Designing a Minibinder Against a GNAT Family N-Acetyltransferase

The target is a GNAT family N-acetyltransferase from Ligilactobacillus acidipiscis, possibly one domain of it: MPKIVIRSVRQEDLPSLWDIDTKVMTINEDPNRVFPADYDEFVHRLLKVSTLVAVAPQGKILGFLDYSYVLPIEMHGKQWNFEVAVDQAAQGLGVGKKLLQHLLVNAQAEKIVKISLRVLGTNPNAIGFYEHFGFQQEGHYKKEFFLNGRWVDDYQYALYYPYLNE
The starting minibinder, 65 residues long, is this: ESEMERLLEAIEDILEERLPADESDLAEKFMEKYDIEEIENASDEEKEEYKNDMVDEAFDIIDEQ

The predicted pose of the binder on its target:
Amino acid sequence: MPKIVIRSVRQEDLPSLWDIDTKVMTINEDPNRVFPADYDEFVHRLLKVSTLVAVAPQGKILGFLDYSYVLPIEMHGKQWNFEVAVDQAAQGLGVGKKLLQHLLVNAQAEKIVKISLRVLGTNPNAIGFYEHFGFQQEGHYKKEFFLNGRWVDDYQYALYYPYLNE
Amino acid sequence: ESEMERLLEAIEDILEERLPADESDLAEKFMEKYDIEEIENASDEEKEEYKNDMVDEAFDIIDEQ
Repeated sequence: MPKIVIRSVRQEDLPSLWDIDTKVMTINEDPNRVFPADYDEFVHRLLKVSTLVAVAPQGKILGFLDYSYVLPIEMHGKQWNFEVAVDQAAQGLGVGKKLLQHLLVNAQAEKIVKISLRVLGTNPNAIGFYEHFGFQQEGHYKKEFFLNGRWVDDYQYALYYPYLNE
Repeated sequence: ESEMERLLEAIEDILEERLPADESDLAEKFMEKYDIEEIENASDEEKEEYKNDMVDEAFDIIDEQ
């Protein structure tokens, strides 16, 4: 049974993270991104966030999670948003769950009161995963993106206080 | 105080919040397994291993309930 290790990103990880990102975060999965995909823009984006990586025992990167403060405003300041990408070949191994568990511990240690993400309505598996983990729908953006000839909804999901002491 | 101390306290808080009330001694038993002085004297690589082990064990406990 492979032991998956979660750790902070290192510079040598970047090409592997790029490979996963380009396969997983297409325009139909993350329409907020600038396309066509560009490695330098990817690196610049990652420099602005914190990143956890999931590593197999032999050193292969299986997925990653990036997170940052929602806004750089003191009155908003104890909230993070995040995004997860898991290599398709690593599906079913609990990679996303382990990444999220480490995010939760980091958030609790930093006294973060809310973590949140956006999920497209076309991704019911992701919605089911986050709802099972205890996330609640906080927002519903109807007809948010025009993708493949139709309007697609977007959702805001968040996890609050039940796992953090005040 | 130290990063590892904050992490261990964070894990204790998560256990206390997610475990059923009649299983509250599981968080205490978890905390007894980890010696903060030993962890803080460990190398950076060993601290990473401690963090992974602590997180894995804590959520395994939660998942078993």

Enzymes of this family move an acetyl group from acetyl-CoA onto another molecule. Where does the binder sit? Mostly against one target helix, running from Lys97 to Glu110. That helix offers lysines at one end, and Val105, Gln108 and Ala109 further along. Beside it lie a strand with Val5, Ile6 and Arg7, and a loop around Pro162. The binder covers this surface with its helices 1 and 4. Every structure here is computed, and so is every outcome: we are told of predicted shifts in binding, and nothing has been measured.

Start with charge. Binder Asp56, on helix 4, forms a salt bridge with target Lys98. What happens if we lengthen it, aspartate 56 to glutamate? The variant ranks level with the parent sequence, which stays as it was. Glu56 now pairs with target Lys3 instead. Probably one lysine serves about as well as the other, since the negative charge is kept.

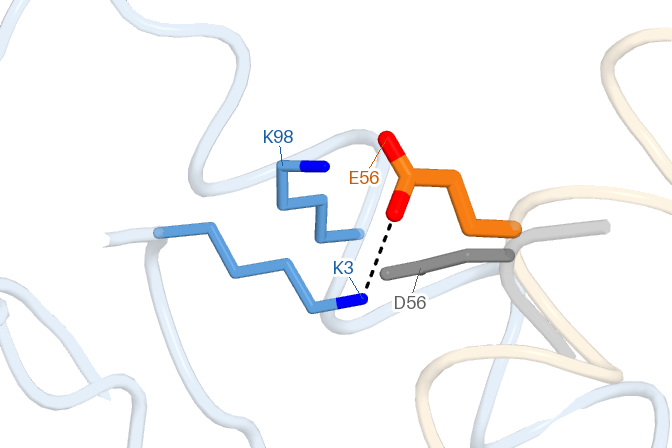
Aspartate 56 to glutamate, with the old side chain in gray, the new one in orange, and target Lys3 and Lys98 in blue. Throughout, dashed lines are the polar contacts of just the one model drawn; some don't hold up in repeat predictions, and the text doesn't count them.

Now two mutations together: glutamate 17 to leucine and aspartate 56 to alanine. Glu17, on helix 1, rests against target Pro162 and Tyr163; Asp56 holds Lys98. Can the binder spare both acids? The calculation sees no real difference, and the parent sequence is kept. Leu17 touches only Tyr163, and Ala56 has no lasting contact. Elsewhere, binder Arg6 bonds to the backbone of target Ala109 and pairs with Glu110, while binder Glu49 pairs with Lys3. These new polar contacts may offset the lost one.

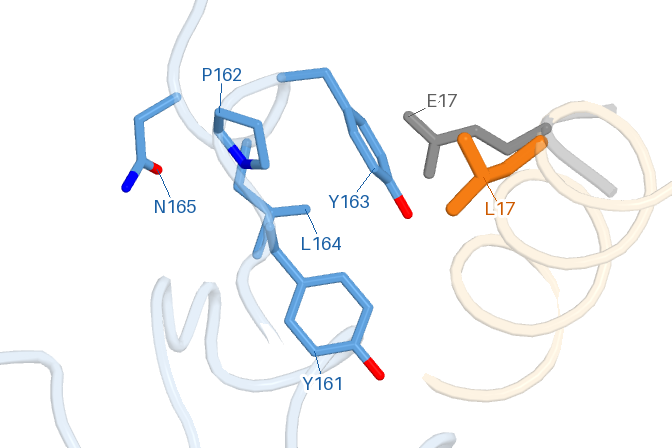
Glutamate 17 to leucine, near target Tyr161, Pro162, Tyr163, Leu164 and Asn165.

What about the middle of the interface? Ile14 on helix 1 lies against target Val105 and Gln108, and Val55 on helix 4 against Gln101, His102 and Val105. Change isoleucine 14 to leucine and valine 55 to asparagine. This variant ranks far worse, and the parent sequence stands. The model no longer places either side chain reliably. Polar asparagine likely suits this greasy spot poorly, though the pair alone cannot say which mutation does the harm.

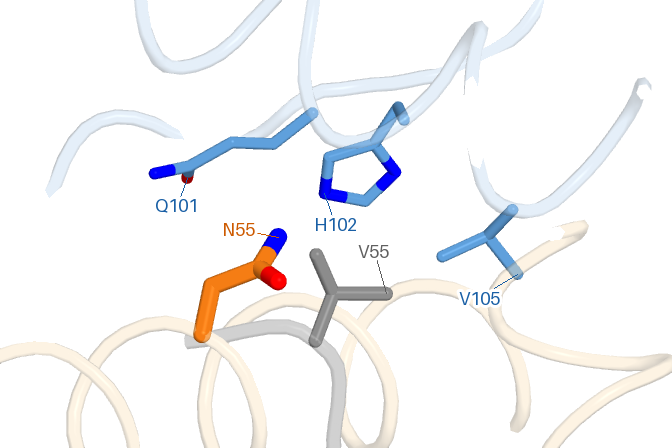
Valine 55 to asparagine, laid onto the parent's pose, near target Gln101, His102 and Val105.

Would a large aromatic at 17 make up for losing one at 59? The mutations are glutamate 17 to tryptophan and phenylalanine 59 to asparagine; Phe59, on helix 4, covers target Gln101 and Leu104. The variant underperforms in silico and is set aside. Trp17 does reach Leu159, Tyr161 and Pro162, and Asn59 bonds to Gln101. Ile14 picks up Leu104, and binder Arg18 bonds to the backbone of Phe133. Perhaps small, polar asparagine cannot replace the greasy surface of phenylalanine, but the two effects are not separated.

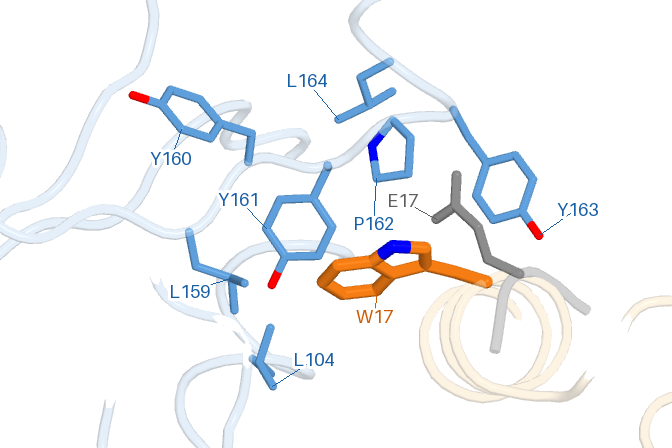
Glutamate 17 to tryptophan, near target Leu104, Leu159, Tyr160, Tyr161, Pro162, Tyr163 and Leu164.

Consider a gentler change at the same place: glutamate 17 to glutamine, alone. Glu17 touches Pro162 and Tyr163. Does its charge matter? The variant ranks better than its parent, so it becomes the new parent sequence. Gln17 lies on Tyr163, while Arg18 bonds to the backbone of Phe133 and also touches Tyr163. A neutral polar side chain may simply be more at ease than a charged one beside this loop.

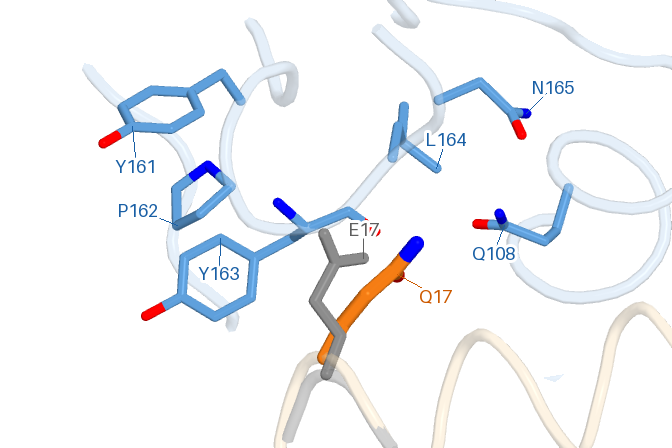
Glutamate 17 to glutamine, near target Gln108, Tyr161, Pro162, Tyr163, Leu164 and Asn165.

Is that neighboring arginine important? Arginine 18 to alanine tests its bond to the backbone of target Phe133 and its contact with Tyr163. The result is a tie, and the parent sequence remains. Ala18 still touches Tyr163, and the lost hydrogen bond appears to be worth little.

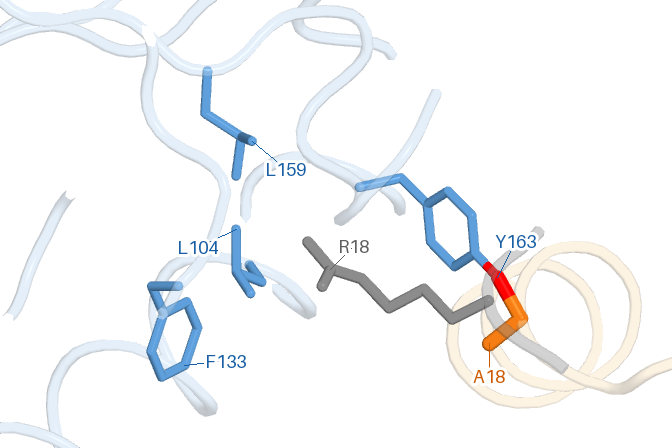
Arginine 18 to alanine, near target Leu104, Phe133, Leu159 and Tyr163.

Return to helix 4 with valine 55 to serine and aspartate 63 to tyrosine. Val55 touches Gln101, His102 and Val105; Asp63 forms a salt bridge with target Lys97. What should we expect? The pair is strongly disfavored by the calculation, and the parent sequence is unchanged. Neither new side chain is placed with confidence. Serine is smaller and more polar than valine, and tyrosine cannot supply aspartate's charge; either loss could contribute.

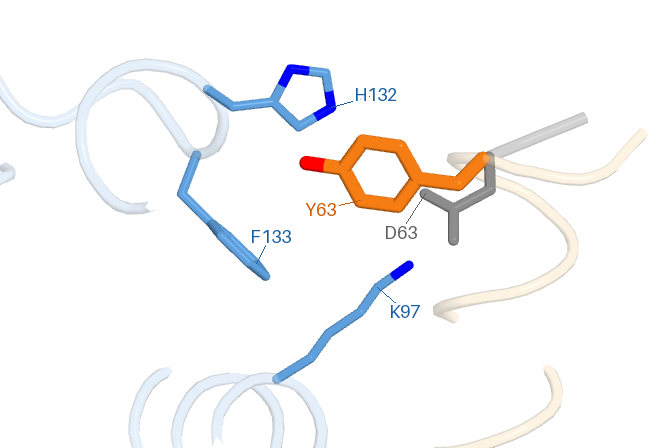
Aspartate 63 to tyrosine, laid onto the parent's pose, near target Lys97, His132 and Phe133.

Next, glutamate 48 to isoleucine and lysine 51 to glutamate, both on helix 4. Glu48 lies on target Arg7 and forms a salt bridge with Arg10; Lys51 makes only slight contact with His102. Is it wise to give up a salt bridge? Together the mutations outperform the parent in silico, and both are carried forward. Ile48 keeps Arg7, Glu51 covers His102, Gln17 gains Pro162, and binder Glu45 takes over Arg10. Arg18 loses its contacts. Removing a positive charge from a face near target lysines and arginines may help, but the credit cannot be divided.

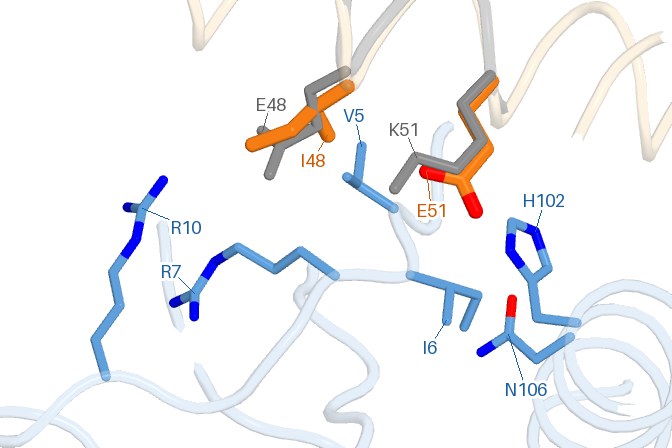
Glutamate 48 to isoleucine and lysine 51 to glutamate, near target Val5, Ile6, Arg7, Arg10, His102 and Asn106.

And a residue that touches nothing? Lysine 29 to glutamate reverses a charge on helix 2, where the old side chain has no lasting target contact. The variant ranks the same, and the parent sequence holds. Glu29 makes no lasting contact either, so its charge probably lies too far away to matter.

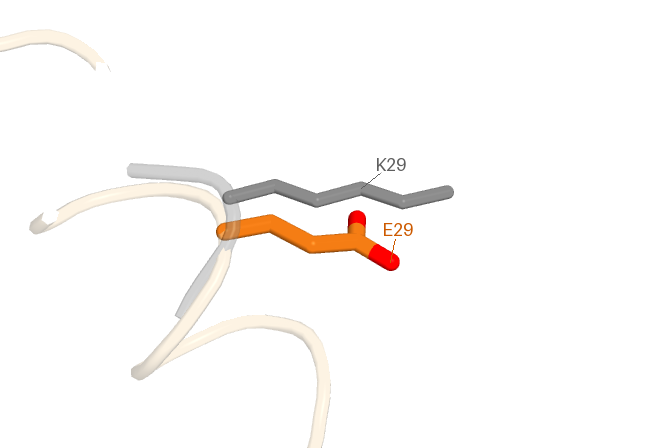
Lysine 29 to glutamate, with no target residue close enough to be drawn.

How much bulk does position 14 need? Serine 2 to threonine changes a loop residue without target contact, while isoleucine 14 to valine trims one that touches Val105 and Gln108. The calculation is indifferent, and the parent sequence stays. Val14 keeps only Gln108, but binder Leu7 and Ala10 now meet Val105. Gln17 gains Tyr163, and Asp13 gives up Gln108. The greasy neighbors plausibly cover for the smaller side chain.

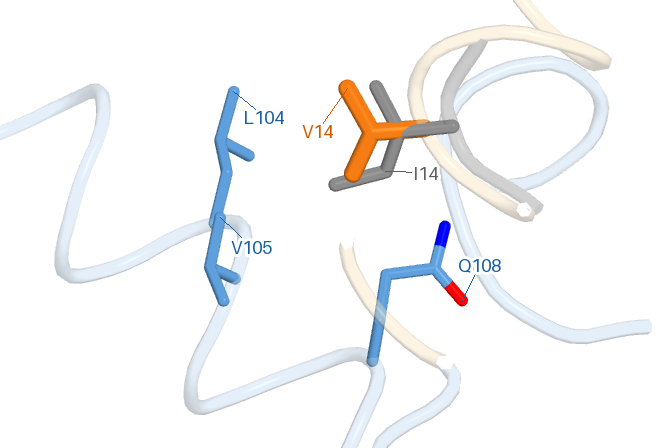
Isoleucine 14 to valine, near target Leu104, Val105 and Gln108.

If trimming is one question, adding is another. Valine 55 to isoleucine enlarges the side chain that meets Gln101, His102 and Val105. Does it gain anything? No clear change is predicted, so the parent sequence is retained. Ile55 keeps all three contacts, Asp56 adds a salt bridge with Lys3, and Gln17 loses Pro162. The two side chains are alike in character, which probably explains the tie.

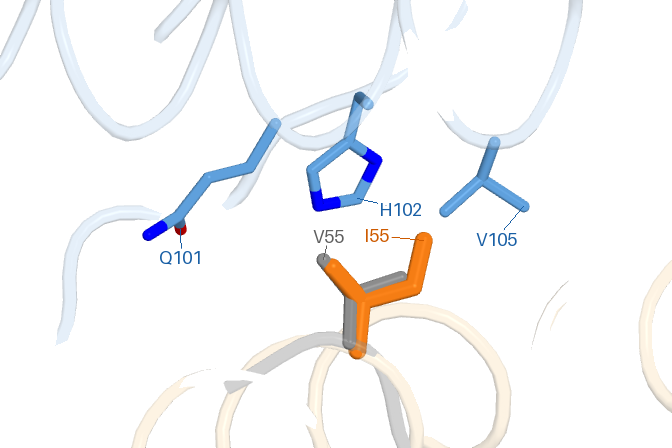
Valine 55 to isoleucine, near target Gln101, His102 and Val105.

Try the edge of helix 1, with leucine 7 to isoleucine, and helix 3, with isoleucine 36 to methionine. Leu7 grazes target Val105, Asn106 and Ala109; Ile36 touches no target residue for long. Does reshaping them matter? The variant comes out even, and the parent sequence continues. Ile7 settles on Val105, and Met36 still has no lasting contact. Swapping one greasy side chain for another likely changes little here.

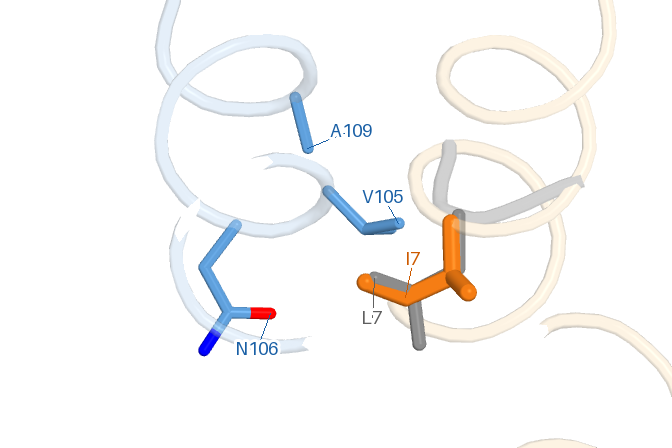
Leucine 7 to isoleucine, near target Val105, Asn106 and Ala109.

Can the greasy positions accept polar groups? Isoleucine 11 to lysine alters a residue resting on target Val105, and phenylalanine 59 to tyrosine one resting on Gln101 and Leu104. This variant is expected to hurt binding badly, and it is dropped. Lys11 still touches Val105, Tyr59 keeps Gln101 but not Leu104, and Glu51 loses His102. A charged lysine against valine is a likely problem, but tyrosine's share is unknown.

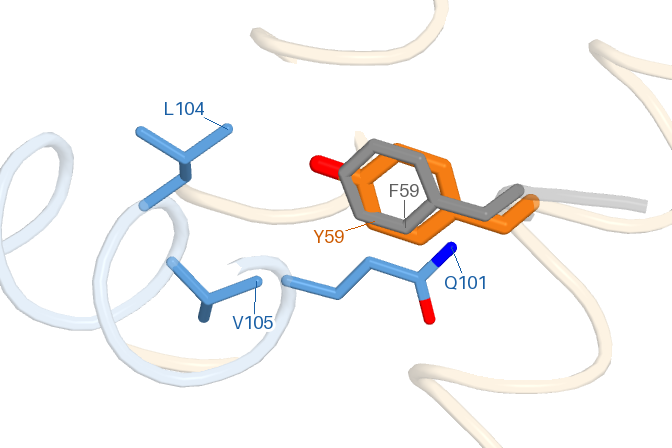
Phenylalanine 59 to tyrosine, near target Gln101, Leu104 and Val105.

Now Asn52 on helix 4, which lies on target Val5 and bonds to the backbone of Ile6. Would a longer, charged side chain do more? Asparagine 52 to glutamate ranks worse, and the parent sequence is kept. Yet Glu52 keeps both contacts and adds Lys3, Lys98 and His102, the second through a salt bridge. Ile48 gains Val5, Glu51 bonds to His102, and Asp56 pairs with Lys3. The contacts do not explain this result: more of them did not mean a better prediction.

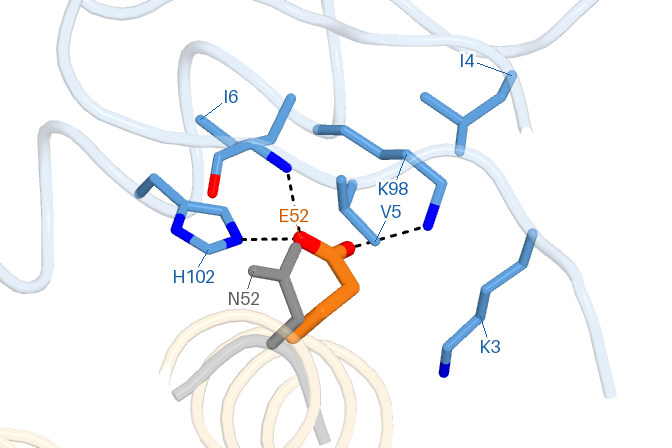
Asparagine 52 to glutamate, near target Lys3, Ile4, Val5, Ile6, Lys98 and His102.

Leucine at 14 returns, this time with glutamate 45 to phenylalanine. Ile14 meets Val105 and Gln108; Glu45 holds Arg10. What now? The variant performs on a par with the parent sequence, which does not change. Leu14 makes the same contacts as isoleucine. Phe45 has none that last, while Gln17 trades Pro162's side for Tyr161 and bonds to the backbones of Pro162 and Leu164, perhaps offsetting the lost salt bridge. Leucine 14 is tolerated here, which casts more suspicion on asparagine 55 in the earlier pair, though the backgrounds differ.

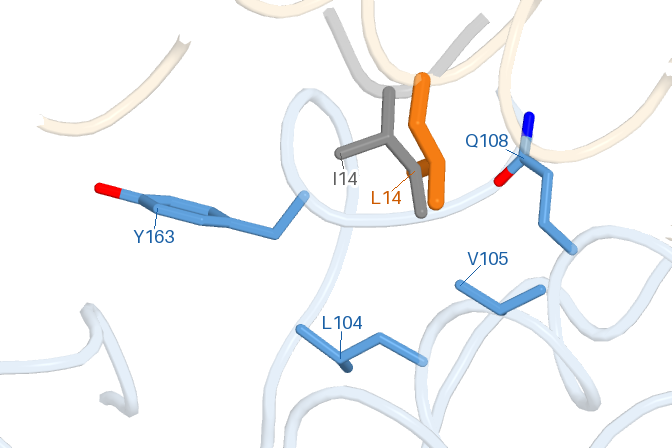
Isoleucine 14 to leucine, near target Leu104, Val105, Gln108 and Tyr163.

Does position 51 need its acid? Glutamate 51 to valine removes the charge from a side chain lying on His102. The variant is neither favored nor disfavored, and the parent sequence stays. Val51 only grazes His102, so that contact probably contributes little.

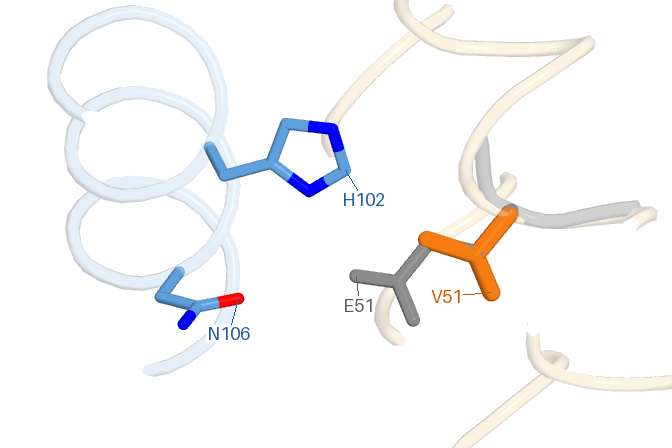
Glutamate 51 to valine, near target His102 and Asn106.

Back to Asn52, on Val5 and bonded to the backbone of Ile6. What if we cut it short, asparagine 52 to alanine? The variant ranks far worse, and the parent sequence survives. Ala52 brushes Lys3 and His102, and Gln17 loses Pro162. Alanine's side chain cannot form the hydrogen bond, which is the likeliest cost.

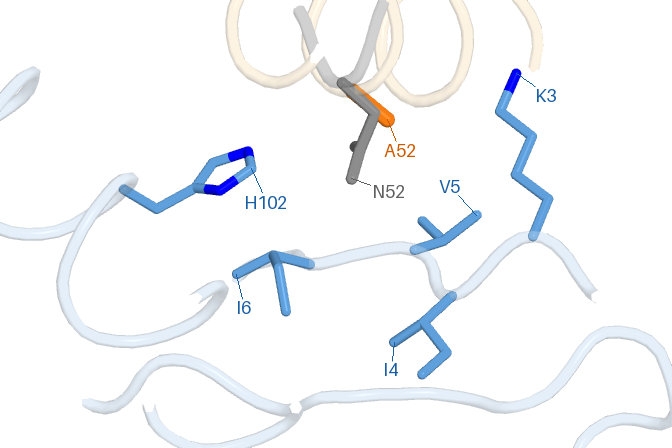
Asparagine 52 to alanine, near target Lys3, Ile4, Val5, Ile6 and His102.

Could a long, positive side chain recover what alanine lacks? Asparagine 52 to arginine puts one in the same spot, over Val5 and Ile6. It too is heavily disfavored by the calculation, and the parent sequence remains. Arg52 lies on Lys3 and Val5 but loses the bond to Ile6, even as Ile48 gains Val5 and Glu51 bonds to His102. Placing like charges together, arginine beside Lys3, probably adds to the loss.

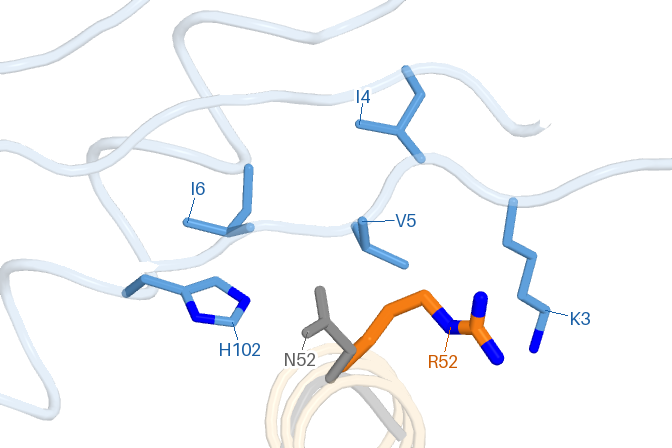
Asparagine 52 to arginine, near target Lys3, Ile4, Val5, Ile6 and His102.

Finally, can helix 1 trade bulk between neighbors? Alanine 10 to glycine shrinks a residue on Gln108 and Ala109, while isoleucine 14 to phenylalanine enlarges one on Val105 and Gln108. The variant underperforms its parent and is not adopted. Gly10 barely reaches its old partners, and Phe14 keeps only Gln108. Asp13 pairs with Lys111 and Gln17 bonds to the backbones of Pro162 and Leu164, but Gln17 loses its packing on Pro162, Glu51 loses His102 and Phe59 loses Leu104. Phenylalanine may be too large here, though glycine could share the blame.

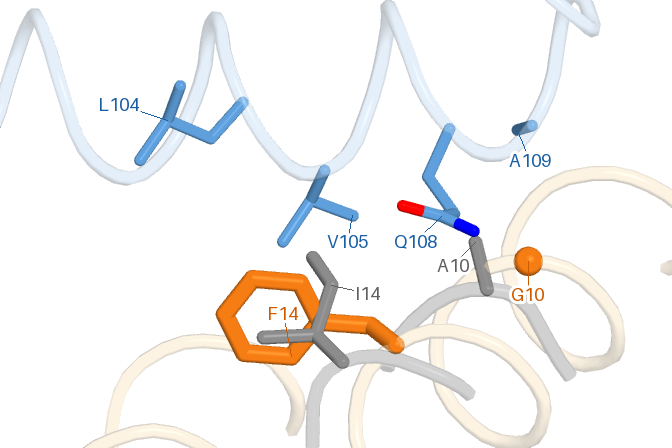
Alanine 10 to glycine and isoleucine 14 to phenylalanine, near target Leu104, Val105, Gln108 and Ala109.

The best sequence therefore carries glutamine 17, isoleucine 48 and glutamate 51, and is predicted to rank better than the start: ESEMERLLEAIEDILEQRLPADESDLAEKFMEKYDIEEIENASDEEKIEYENDMVDEAFDIIDEQ

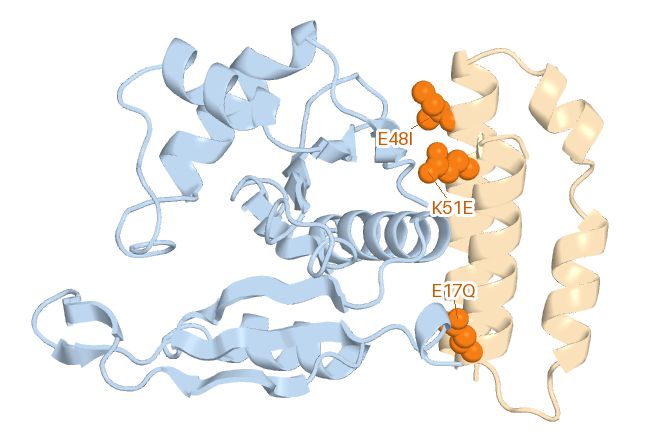
The whole final complex, with the target in pale blue, the binder in pale orange, and the side chains that differ from the start as orange spheres.

So what does this target want from a binder? The predictions favor a greasy center facing Gln101, His102, Leu104 and Val105. At 55, valine or isoleucine serves, while both variants with a small polar residue there rank far worse, each alongside a second mutation. At 14, isoleucine, leucine and valine can all be tolerated; phenylalanine appears only in a losing pair. Isoleucine 11 and phenylalanine 59 are best kept, though their replacements were never tested alone.

The clearest single position is 52. Asparagine fits beside Val5 and Ile6, and alanine, arginine and glutamate are all predicted to be worse, so avoid changing it even when a substitute promises more contacts.

Around the rim, the predictions favor neutral, polar glutamine at 17 over glutamate. Isoleucine 48 and glutamate 51 help as a pair, yet valine at 51 does as well as glutamate. Acids suit the target's lysines, but not every salt bridge is essential: 56 accepts glutamate, and losing the acid at 56 or 45 was tolerated within pairs. Asp63, facing Lys97, is prudent to keep, since its only replacement came in a pair that ranked far worse. Positions 18 and 29 appear free to vary, at least for the changes tried. Above all, judge a mutation by the kind of contact it keeps, not by how many it adds.